Mutating a nanobody against a PIN domain protein

The target is a PIN domain-containing protein from Sphingomonadales, possibly one domain of a longer chain: MKLLLDTHVVLWWLRDDPRLGPRSRAMIAGGNNEILVSIATPWEVAIKYRIGKLDESSMAVLDAIGSAGMSVIDIRRPHLEALEKLPKGHGDPFDHFILAQAGAEAATLMTGDRQMAAYGIPCIGIS

The starting binder is a nanobody of 113 residues: EVQLVESGGGVVQPGGSLRLSCVASRITFRIYDFAWYRQTPGNQRDWLATITRRGRGYYADSVKGRFTVSRDNAKNTVYLQMNSLRPEDTALYYCRDLAHKYWGQGTLVTVSS

A model of the two together, with the target as the first chain:
């Protein structure tokens, strides 16, 4: 299956953070799944690193994504079209864009944010 | 330019054990994740286990509890310890560098009475 990881899940995987549970880790590690990461993730990291809210640079995160065998997906026209069609809701622009990409790419979004599931895009949790 | 060389395969009776090795060269071994796969003729390669750069192992249900993946960064080597072997474990076993997606040549394991 195609799994698109939200920014928190990517960072928790790379850090061995226990907030990402064993079932989700097995799905990420499993050789039968295609693991995708949005370009929005390193973009958000770069913003937070520049202002001192995150200790890891976007370059370090990109290197680690590559070392784990994950694929970064860029912004494309269908992703923007999908974003414009999302219902009005709460959340930050990075999360909304990643959700739109998941829909446009026919990927399942892995997220700890239960509100993302309300948008009608296939989601799985972090257990 | 990355080279992966598997070894340790052979013929073993059901219930037996083998340890496979995968030696990696021309890479900074310690920063990459590796995985083991196996293949029978005419079939896709099946994922068995992943070892992360931090040393954590993950397993397919078909081998969990019987196989153990490990790594030795000083020797640039990934291991697969296979216990309680069954005839259905007969296959060509491959290791893989997940970042560069290179395959080794494989090592043959035959489990027969």
């Amino acid at each position: 299956m195609k799994l698109l990881l939200d920014t928190h899940v990517v960072l928790w995987w790379l850090r061995d953070d226990p907030r990402l549970g064993p079932r989700s880790r097995a799905m990420i590690a499993g050789g039968n799944n295609e693991i995708l990461v949005s370009i929005a993730t390193p973009w958000e990291v770069a913003i937070k690193y520049r202002i001192g809210k995150l200790d890891e640079s976007s370059m370090a995160v990109l290197d680690a994504i590559g070392s784990a065998g994950m694929s970064v997906i860029d912004i494309r026209r269908p992703h923007l079209e999908a974003l414009e069609k999302l219902p009005k809701g709460h959340g930050d622009p990075f999360d909304h864009f990643i959700l739109a990409q998941a829909g446009a790419e026919a990927a399942t979004l892995m997220t700890g944010d239960r509100q993302m599931a309300a948008y009608g895009i296939p989601c799985i949790g972090i257990s | 330019e990355v080279q992966l060389v598997e070894s340790g395969g052979g013929v073993v009776q059901p219930g037996g054990s083998l340890r496979l090795s995968c030696v990696a060269s021309r890479i900074t071994f310690r920063i990459y994740d590796f995985a083991w796969y196996r293949q029978t003729p005419g079939n896709q390669r099946d994922w068995l286990a992943t070892i992360t750069r931090r040393g954590r192992g993950y397993y397919a249900d078909s081998v969990k509890g019987r196989f153990t993946v490990s790594r030795d960064n000083a020797k640039n080597t990934v291991y697969l310890q296979m216990n309680s072997l069954r005839p259905e474990d007969t296959a060509l076993y491959y290791c893989r560098d997940l970042a560069h997606k290179y395959w080794g040549q494989g090592t043959l394991v035959t489990v027969s009475s």

Residues are numbered sequentially along each chain, not by an antibody scheme. The site on the target has three parts: helical Trp13, Leu14 and Arg15 with loop residue Asp16; helical Arg25, Ala26 and Ala29, leading into a loop at Gly30, Gly31 and Asn32; and helical Gly66, Ser67 and Ala68, followed by loop residue Gly69.

Every structure and every change in binding here is a computed prediction, not a measurement. Each candidate adds one mutation to the current lead, which at first is the starting nanobody.

Q: The binder's Asp33, in CDR1, only grazes the target's Trp13, Ser67 and Ala68. If we make D33Y, do we lose affinity?

A: No, we are predicted to gain it, and this candidate becomes the current lead. Tyr33 packs against Trp13 and Ala68, and its backbone hydrogen bonds to that of Ser67. An aromatic ring probably suits these nonpolar neighbours better than a short, charged carboxylate.

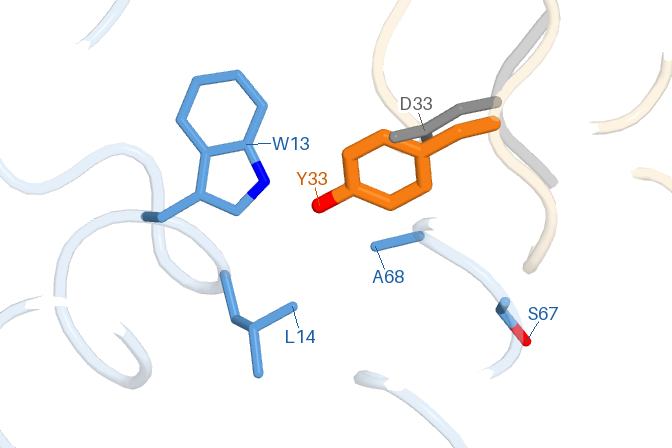
D33Y beside the target's Trp13, Leu14, Ser67 and Ala68, with the old side chain gray, the new one orange and target residues blue. These views use one predicted model apiece and draw its polar contacts as dashes; a bond that most other predictions lack is treated as absent in the text.

Q: The binder's Tyr33 now spans the target's Trp13 and Ala68. If the binder carried Y33Q, would its binding get stronger?

A: No, it is predicted to weaken instead. Gln33 keeps the backbone bond to Ser67, rests on Ala68 and hydrogen bonds to that residue's backbone. The binder's Ile31 also gains a backbone hydrogen bond to Ser67. The packing on Trp13 is gone, however, and the added polar contacts apparently cannot replace it.

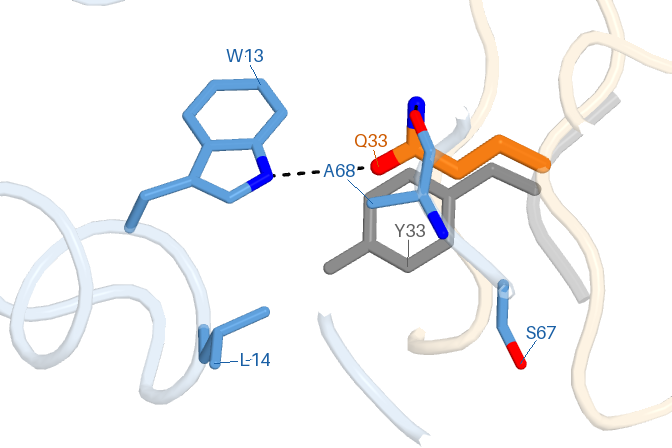
Y33Q with the target's Trp13, Leu14, Ser67 and Ala68.

Q: In CDR2, the binder's Tyr58 lies against the target's Trp13, Arg25 and Ala29 and hydrogen bonds to Arg25. If Y58H were the only difference from the current lead, would binding remain the same?

A: No, predicted binding would decrease sharply. His58 touches the same residues but loses the hydrogen bond. Tyrosine's longer reach and its hydroxyl may both matter here.

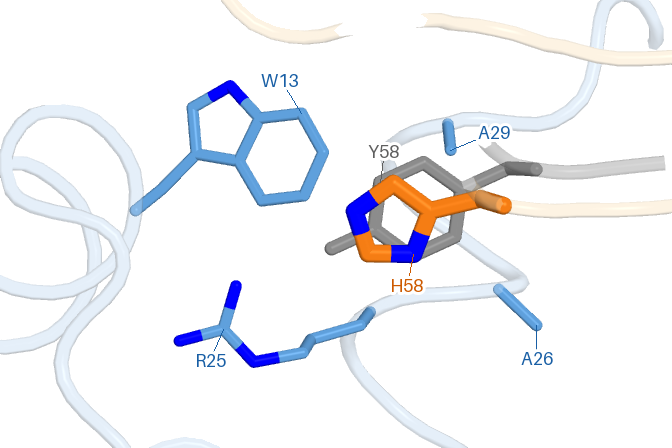
Y58H with the target's Trp13, Arg25, Ala26 and Ala29.

Q: The binder's Ala99, in CDR3, rests against the target's Ser67. Is binding lost with A99G?

A: No, the prediction shows a gain, and the mutation joins D33Y in the current lead. Gly99 only brushes Gly66, Ser67 and Gly69, so added contact is not the explanation. Removing the methyl group may ease a tight fit or let the loop bend more comfortably.

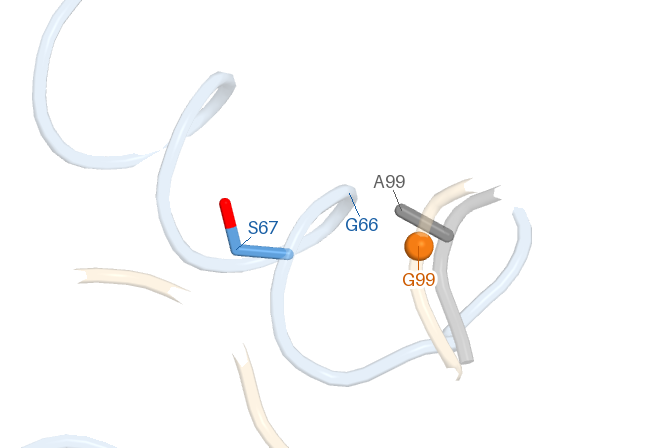
A99G with the target's Gly66 and Ser67.

Q: Next door, the binder's Leu98 lightly touches the target from Gly66 to Gly69. Hypothetically, would L98I make this binder worse at binding or better?

A: Worse, by prediction. Ile98 keeps only faint contact with Ala68 and Gly69. Such marginal contacts explain little, though leucine's shape may fit the loop better.

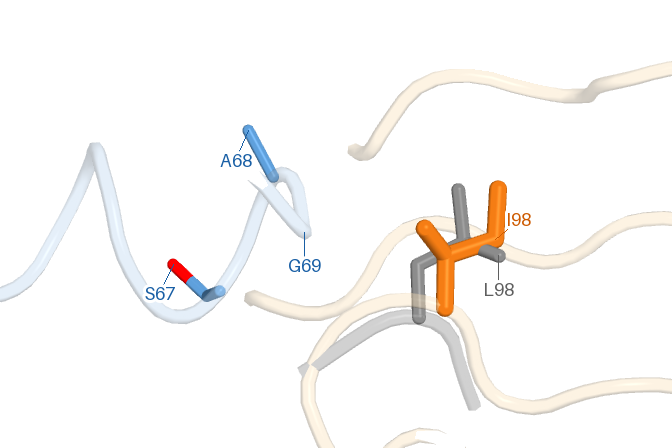
L98I with the target's Ser67, Ala68 and Gly69.

Q: The binder's Arg54, in CDR2, starts out with a salt bridge to the target's Asp16 and a hydrogen bond to the Leu14 backbone, but in the current lead it only packs against Asp16. How does R54W stack up on binding?

A: Far ahead in the prediction, so it is carried forward with D33Y and A99G. Trp54 packs on Asp16 and hydrogen bonds to the backbone of Leu14, while the binder's Arg56 picks up a salt bridge with Asp16. The indole offers a broad, rigid face and a hydrogen bond donor, and the new charge pairing may share the credit.

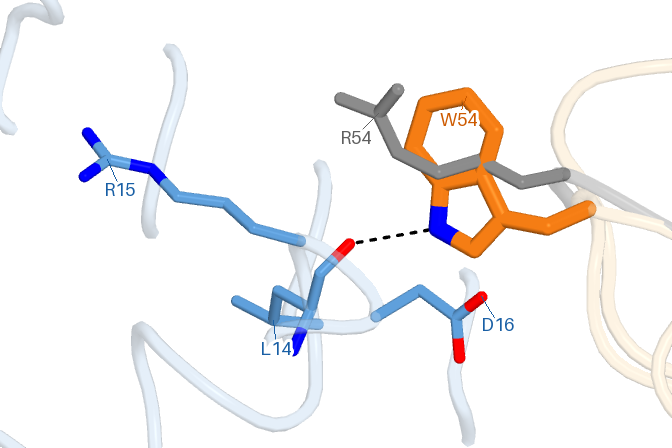
R54W with the target's Leu14, Arg15 and Asp16.

Q: The binder's Tyr58 still sits against the target's Trp13, Arg25 and Ala29, hydrogen bonding to Arg25. If we make Y58W, do we lose affinity?

A: Yes, predicted affinity falls steeply. The model cannot place this candidate on the target with confidence, so there are no reliable new contacts to read. Tryptophan is bulkier and lacks the hydroxyl, and either could be the trouble.

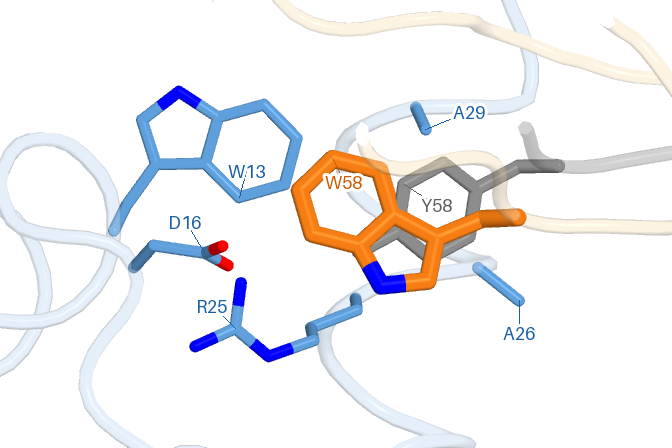
Y58W with the target's Trp13, Asp16, Arg25, Ala26 and Ala29.

Q: The binder's Thr50, in CDR2, packs on the target's Ala29 and hydrogen bonds to its backbone. With T50I, would binding get stronger?

A: No, it is expected to weaken greatly. Ile50 still touches Ala29 but has no hydroxyl, and the hydrogen bond disappears. That probably leaves a target backbone group covered without a partner. The binder's Ile31 gains its bond to Ser67, without rescuing the candidate.

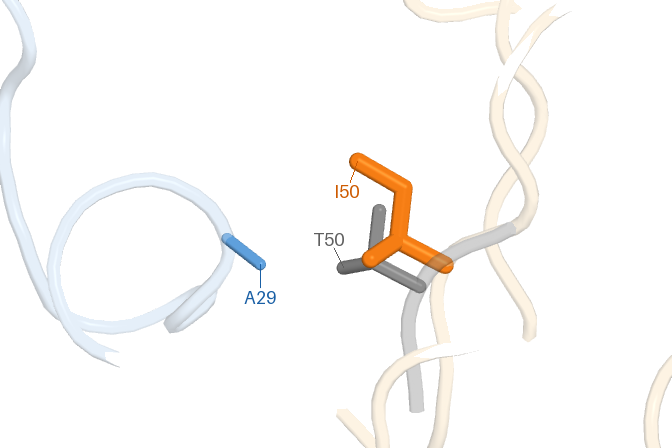
T50I with the target's Ala29.

Q: The binder's Tyr33 packs on the target's Trp13 and Ala68 and shares a backbone bond with Ser67. If Y33A were the only difference, would binding remain the same?

A: No, computed binding would drop a long way. Ala33 keeps the backbone bond, and the binder's Ile31 adds its own to Ser67, but the packing on both Trp13 and Ala68 vanishes. This suggests that the ring supplies much of the position's value.

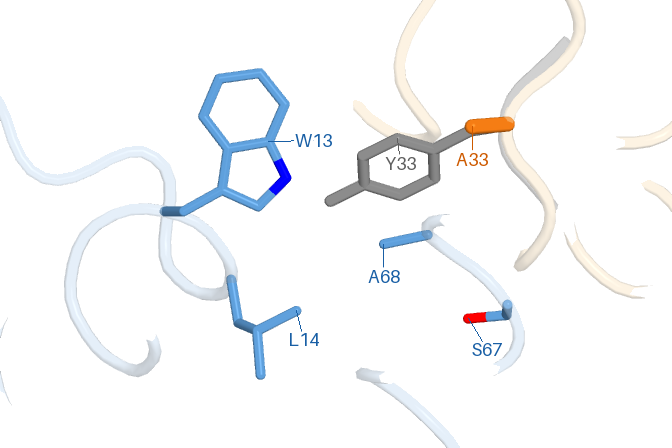
Y33A with the target's Trp13, Leu14, Ser67 and Ala68.

Q: The binder's Thr50 holds the target's Ala29 through packing and a hydrogen bond. Is binding lost with T50Y?

A: Yes, predicted binding declines heavily, and no trustworthy arrangement of the complex emerges. Tyrosine has a hydroxyl too, but at the far end of a large ring. Taken with T50I, this suggests that the position needs a small side chain with its polar group close to the backbone.

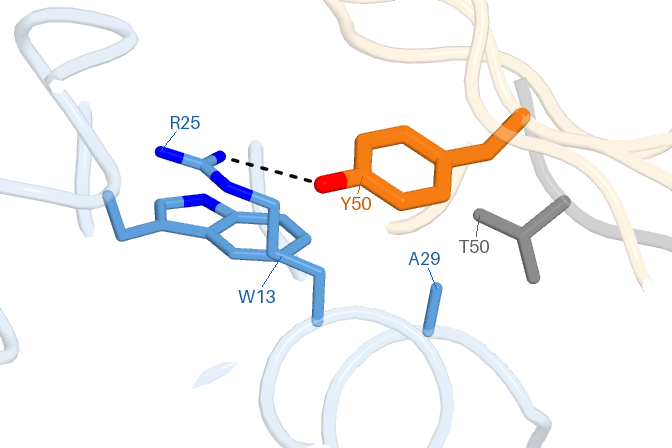
T50Y with the target's Trp13, Arg25 and Ala29.

Q: The binder's Gly99 just skims the target's Gly66, Ser67 and Gly69. Would G99L make this binder worse or better?

A: Much worse, in the model. Leu99 packs on Gly66, and the binder's Leu98 now packs on Ala68, so extra packing is no guarantee of improvement. With glycine also preferred to alanine, the likely reading is that there is little room here, or that the loop needs glycine's flexibility.

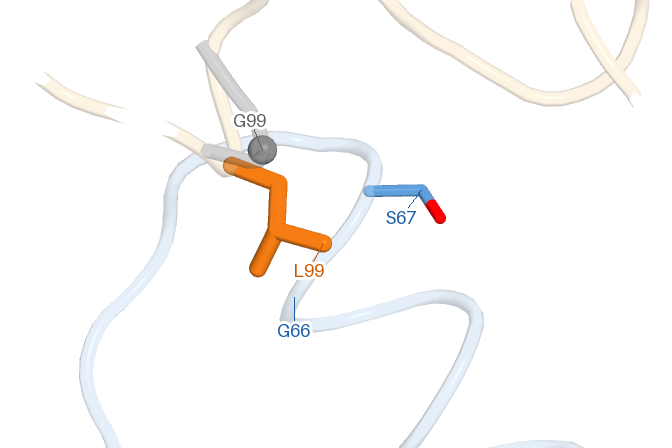
G99L with the target's Gly66 and Ser67.

Q: The binder's Tyr58 meets the target's Trp13, Arg25 and Ala29 and hydrogen bonds to Arg25. How does Y58Q compare with the current lead?

A: Far behind on predicted binding, with no dependable placement on the target. Glutamine can form hydrogen bonds but has no flat aromatic face. Since histidine and tryptophan also fare badly, the site seems to want tyrosine's particular combination of ring size and hydroxyl.

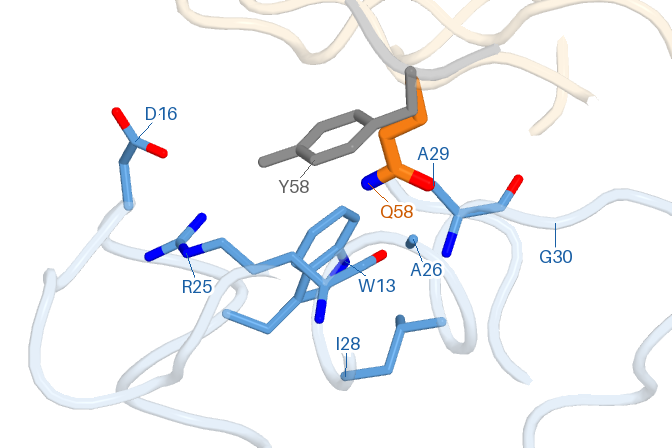
Y58Q laid onto the earlier design's pose, with the target's Trp13, Asp16, Arg25, Ala26, Ile28, Ala29 and Gly30.

Q: The binder's Thr52, in CDR2, sits against the target's Trp13. If we make T52I, do we lose affinity?

A: Yes, predicted affinity falls substantially. Ile52 still packs on Trp13, so the contacts do not account for the loss. The larger side chain may crowd its neighbours, or threonine's hydroxyl may help shape the loop.

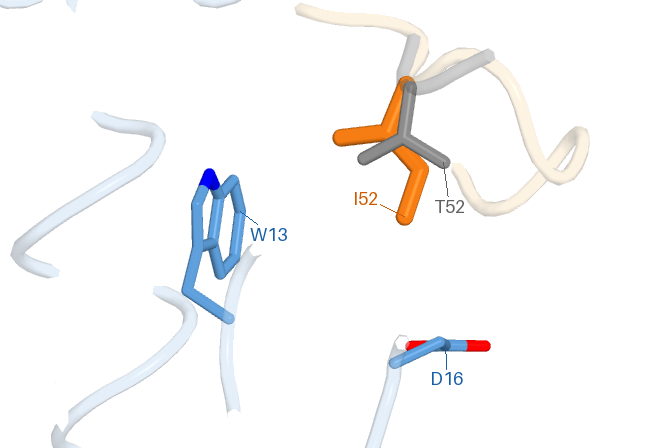
T52I with the target's Trp13 and Asp16.

Q: The binder's Arg56, in CDR2, forms a salt bridge with the target's Asp16 but also lies near the like-charged Arg25. If the binder carried R56Y, would binding get stronger?

A: No, the model has it weakening. Tyr56 packs against Asp16 and hydrogen bonds to it. The repulsion from Arg25 is gone, but so is the salt bridge, and a rigid ring may be an awkward fit here.

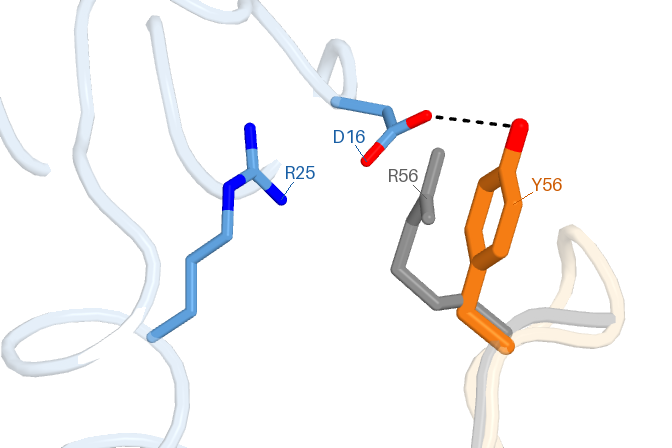
R56Y with the target's Asp16 and Arg25.

Q: The ring of the binder's Tyr33 reaches both Trp13 and Ala68 on the target. If Y33T were the only difference, would binding remain the same?

A: No, it is predicted to decrease. Thr33 keeps the Ser67 backbone bond and the packing on Ala68, and the binder's Ile31 bond appears again. Like glutamine, threonine gives up Trp13, which is the probable cost. Holding on to Ala68 may be why both suffer less than alanine.

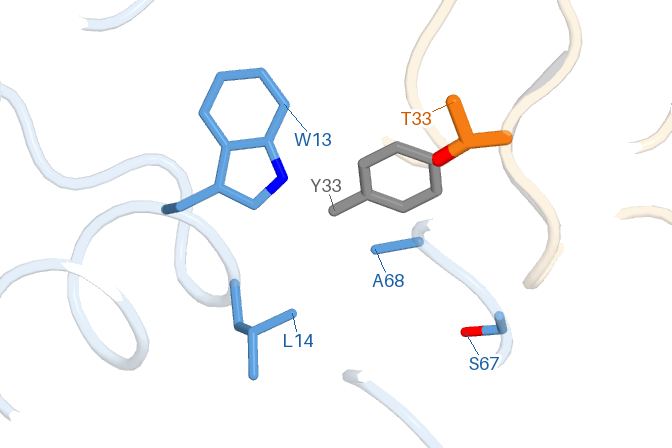
Y33T with the target's Trp13, Leu14, Ser67 and Ala68.

Q: The binder's Arg56 is drawn to the target's Asp16 and repelled by its Arg25. Is binding lost with R56I?

A: No, predicted binding is roughly preserved, and the current lead stays. Ile56 simply packs on Asp16, and the binder's Ile31 bonds to Ser67. Losing an attraction and a repulsion together may nearly cancel. The salt bridge therefore looks dispensable, which points to shape as the problem with tyrosine.

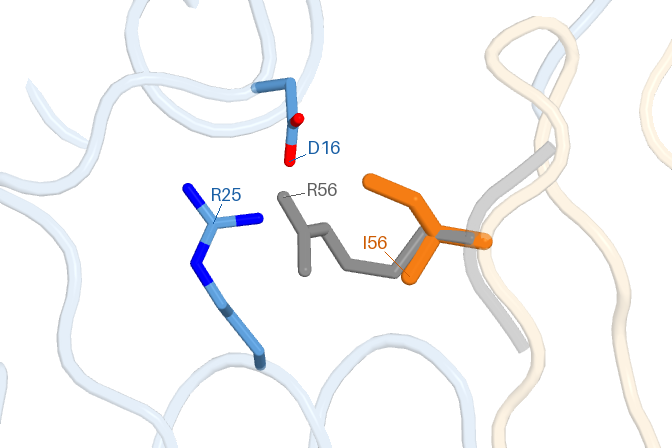
R56I with the target's Asp16 and Arg25.

Q: The binder's Tyr32, in CDR1, leans on the target's Ser67. Would Y32F make this binder worse or better?

A: Neither, as far as the prediction can tell, so the current lead is unchanged. Phe32 packs on Ser67 as tyrosine does, suggesting that the hydroxyl adds little.

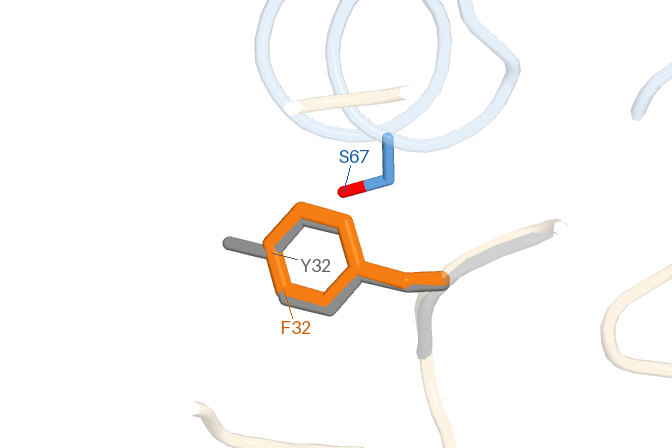
Y32F with the target's Ser67.

Q: The binder's Leu98 makes glancing contact with the target's Gly66, Ala68 and Gly69. How does L98H stack up against the current lead?

A: Behind it on computed binding. His98 grazes Ala29, Ala68 and Gly69, and the binder's Ile31 again bonds to Ser67. As with isoleucine, the contacts offer no clear reason, and leucine may mainly support the loop's shape.

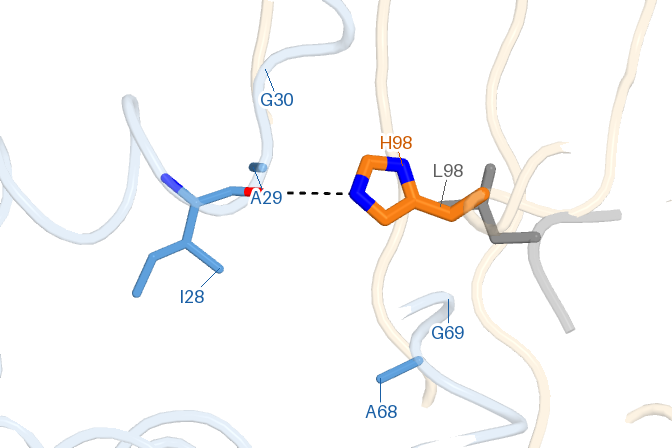
L98H with the target's Ile28, Ala29, Gly30, Ala68 and Gly69.

The best design overall carries D33Y, R54W and A99G. It has a confidently modelled interface and is predicted to bind far better than the starting nanobody.

Its sequence is: EVQLVESGGGVVQPGGSLRLSCVASRITFRIYYFAWYRQTPGNQRDWLATITRWGRGYYADSVKGRFTVSRDNAKNTVYLQMNSLRPEDTALYYCRDLGHKYWGQGTLVTVSS

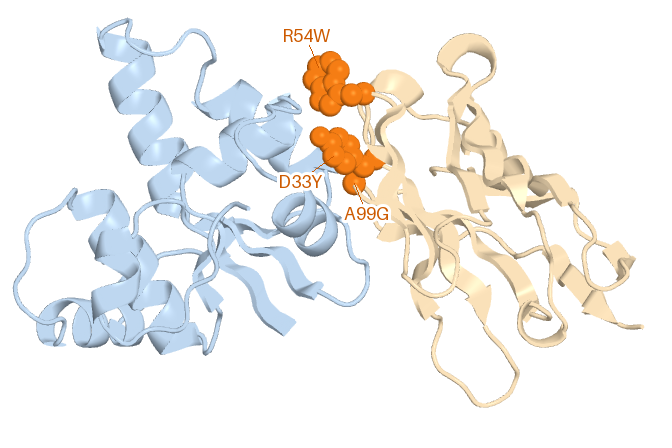
The final complex, with the target pale blue, the binder pale orange and side chains that differ from the start as orange spheres.

So what does this target want? The predictions favor aromatic packing around its Trp13, paired with well-placed hydrogen bonds. On the binder, that means Tyr33 spanning the target's Trp13 and Ala68, Tyr58 engaging Trp13, Arg25 and Ala29, and Trp54 reaching Asp16 and the Leu14 backbone. They also favor small residues close by: Thr50 bonding to the target's Ala29 backbone, Thr52 against Trp13, and Gly99 facing the end of the helix at Gly66 and Ser67.

Leucine is preferred at binder position 98, for unclear reasons. Position 32 accepts tyrosine or phenylalanine, and position 56 accepts arginine or isoleucine but does less well with tyrosine. The binder's framework Trp47 covers the target's Ala29 to Gly31, and its Lys101 hydrogen bonds to the Gly69 backbone, though neither is tested by mutation.

The predictions argue against adding bulk at binder positions 50, 52 and 99, replacing Tyr58, or trading the ring at 33 for polar contacts that leave the target's Trp13 less covered.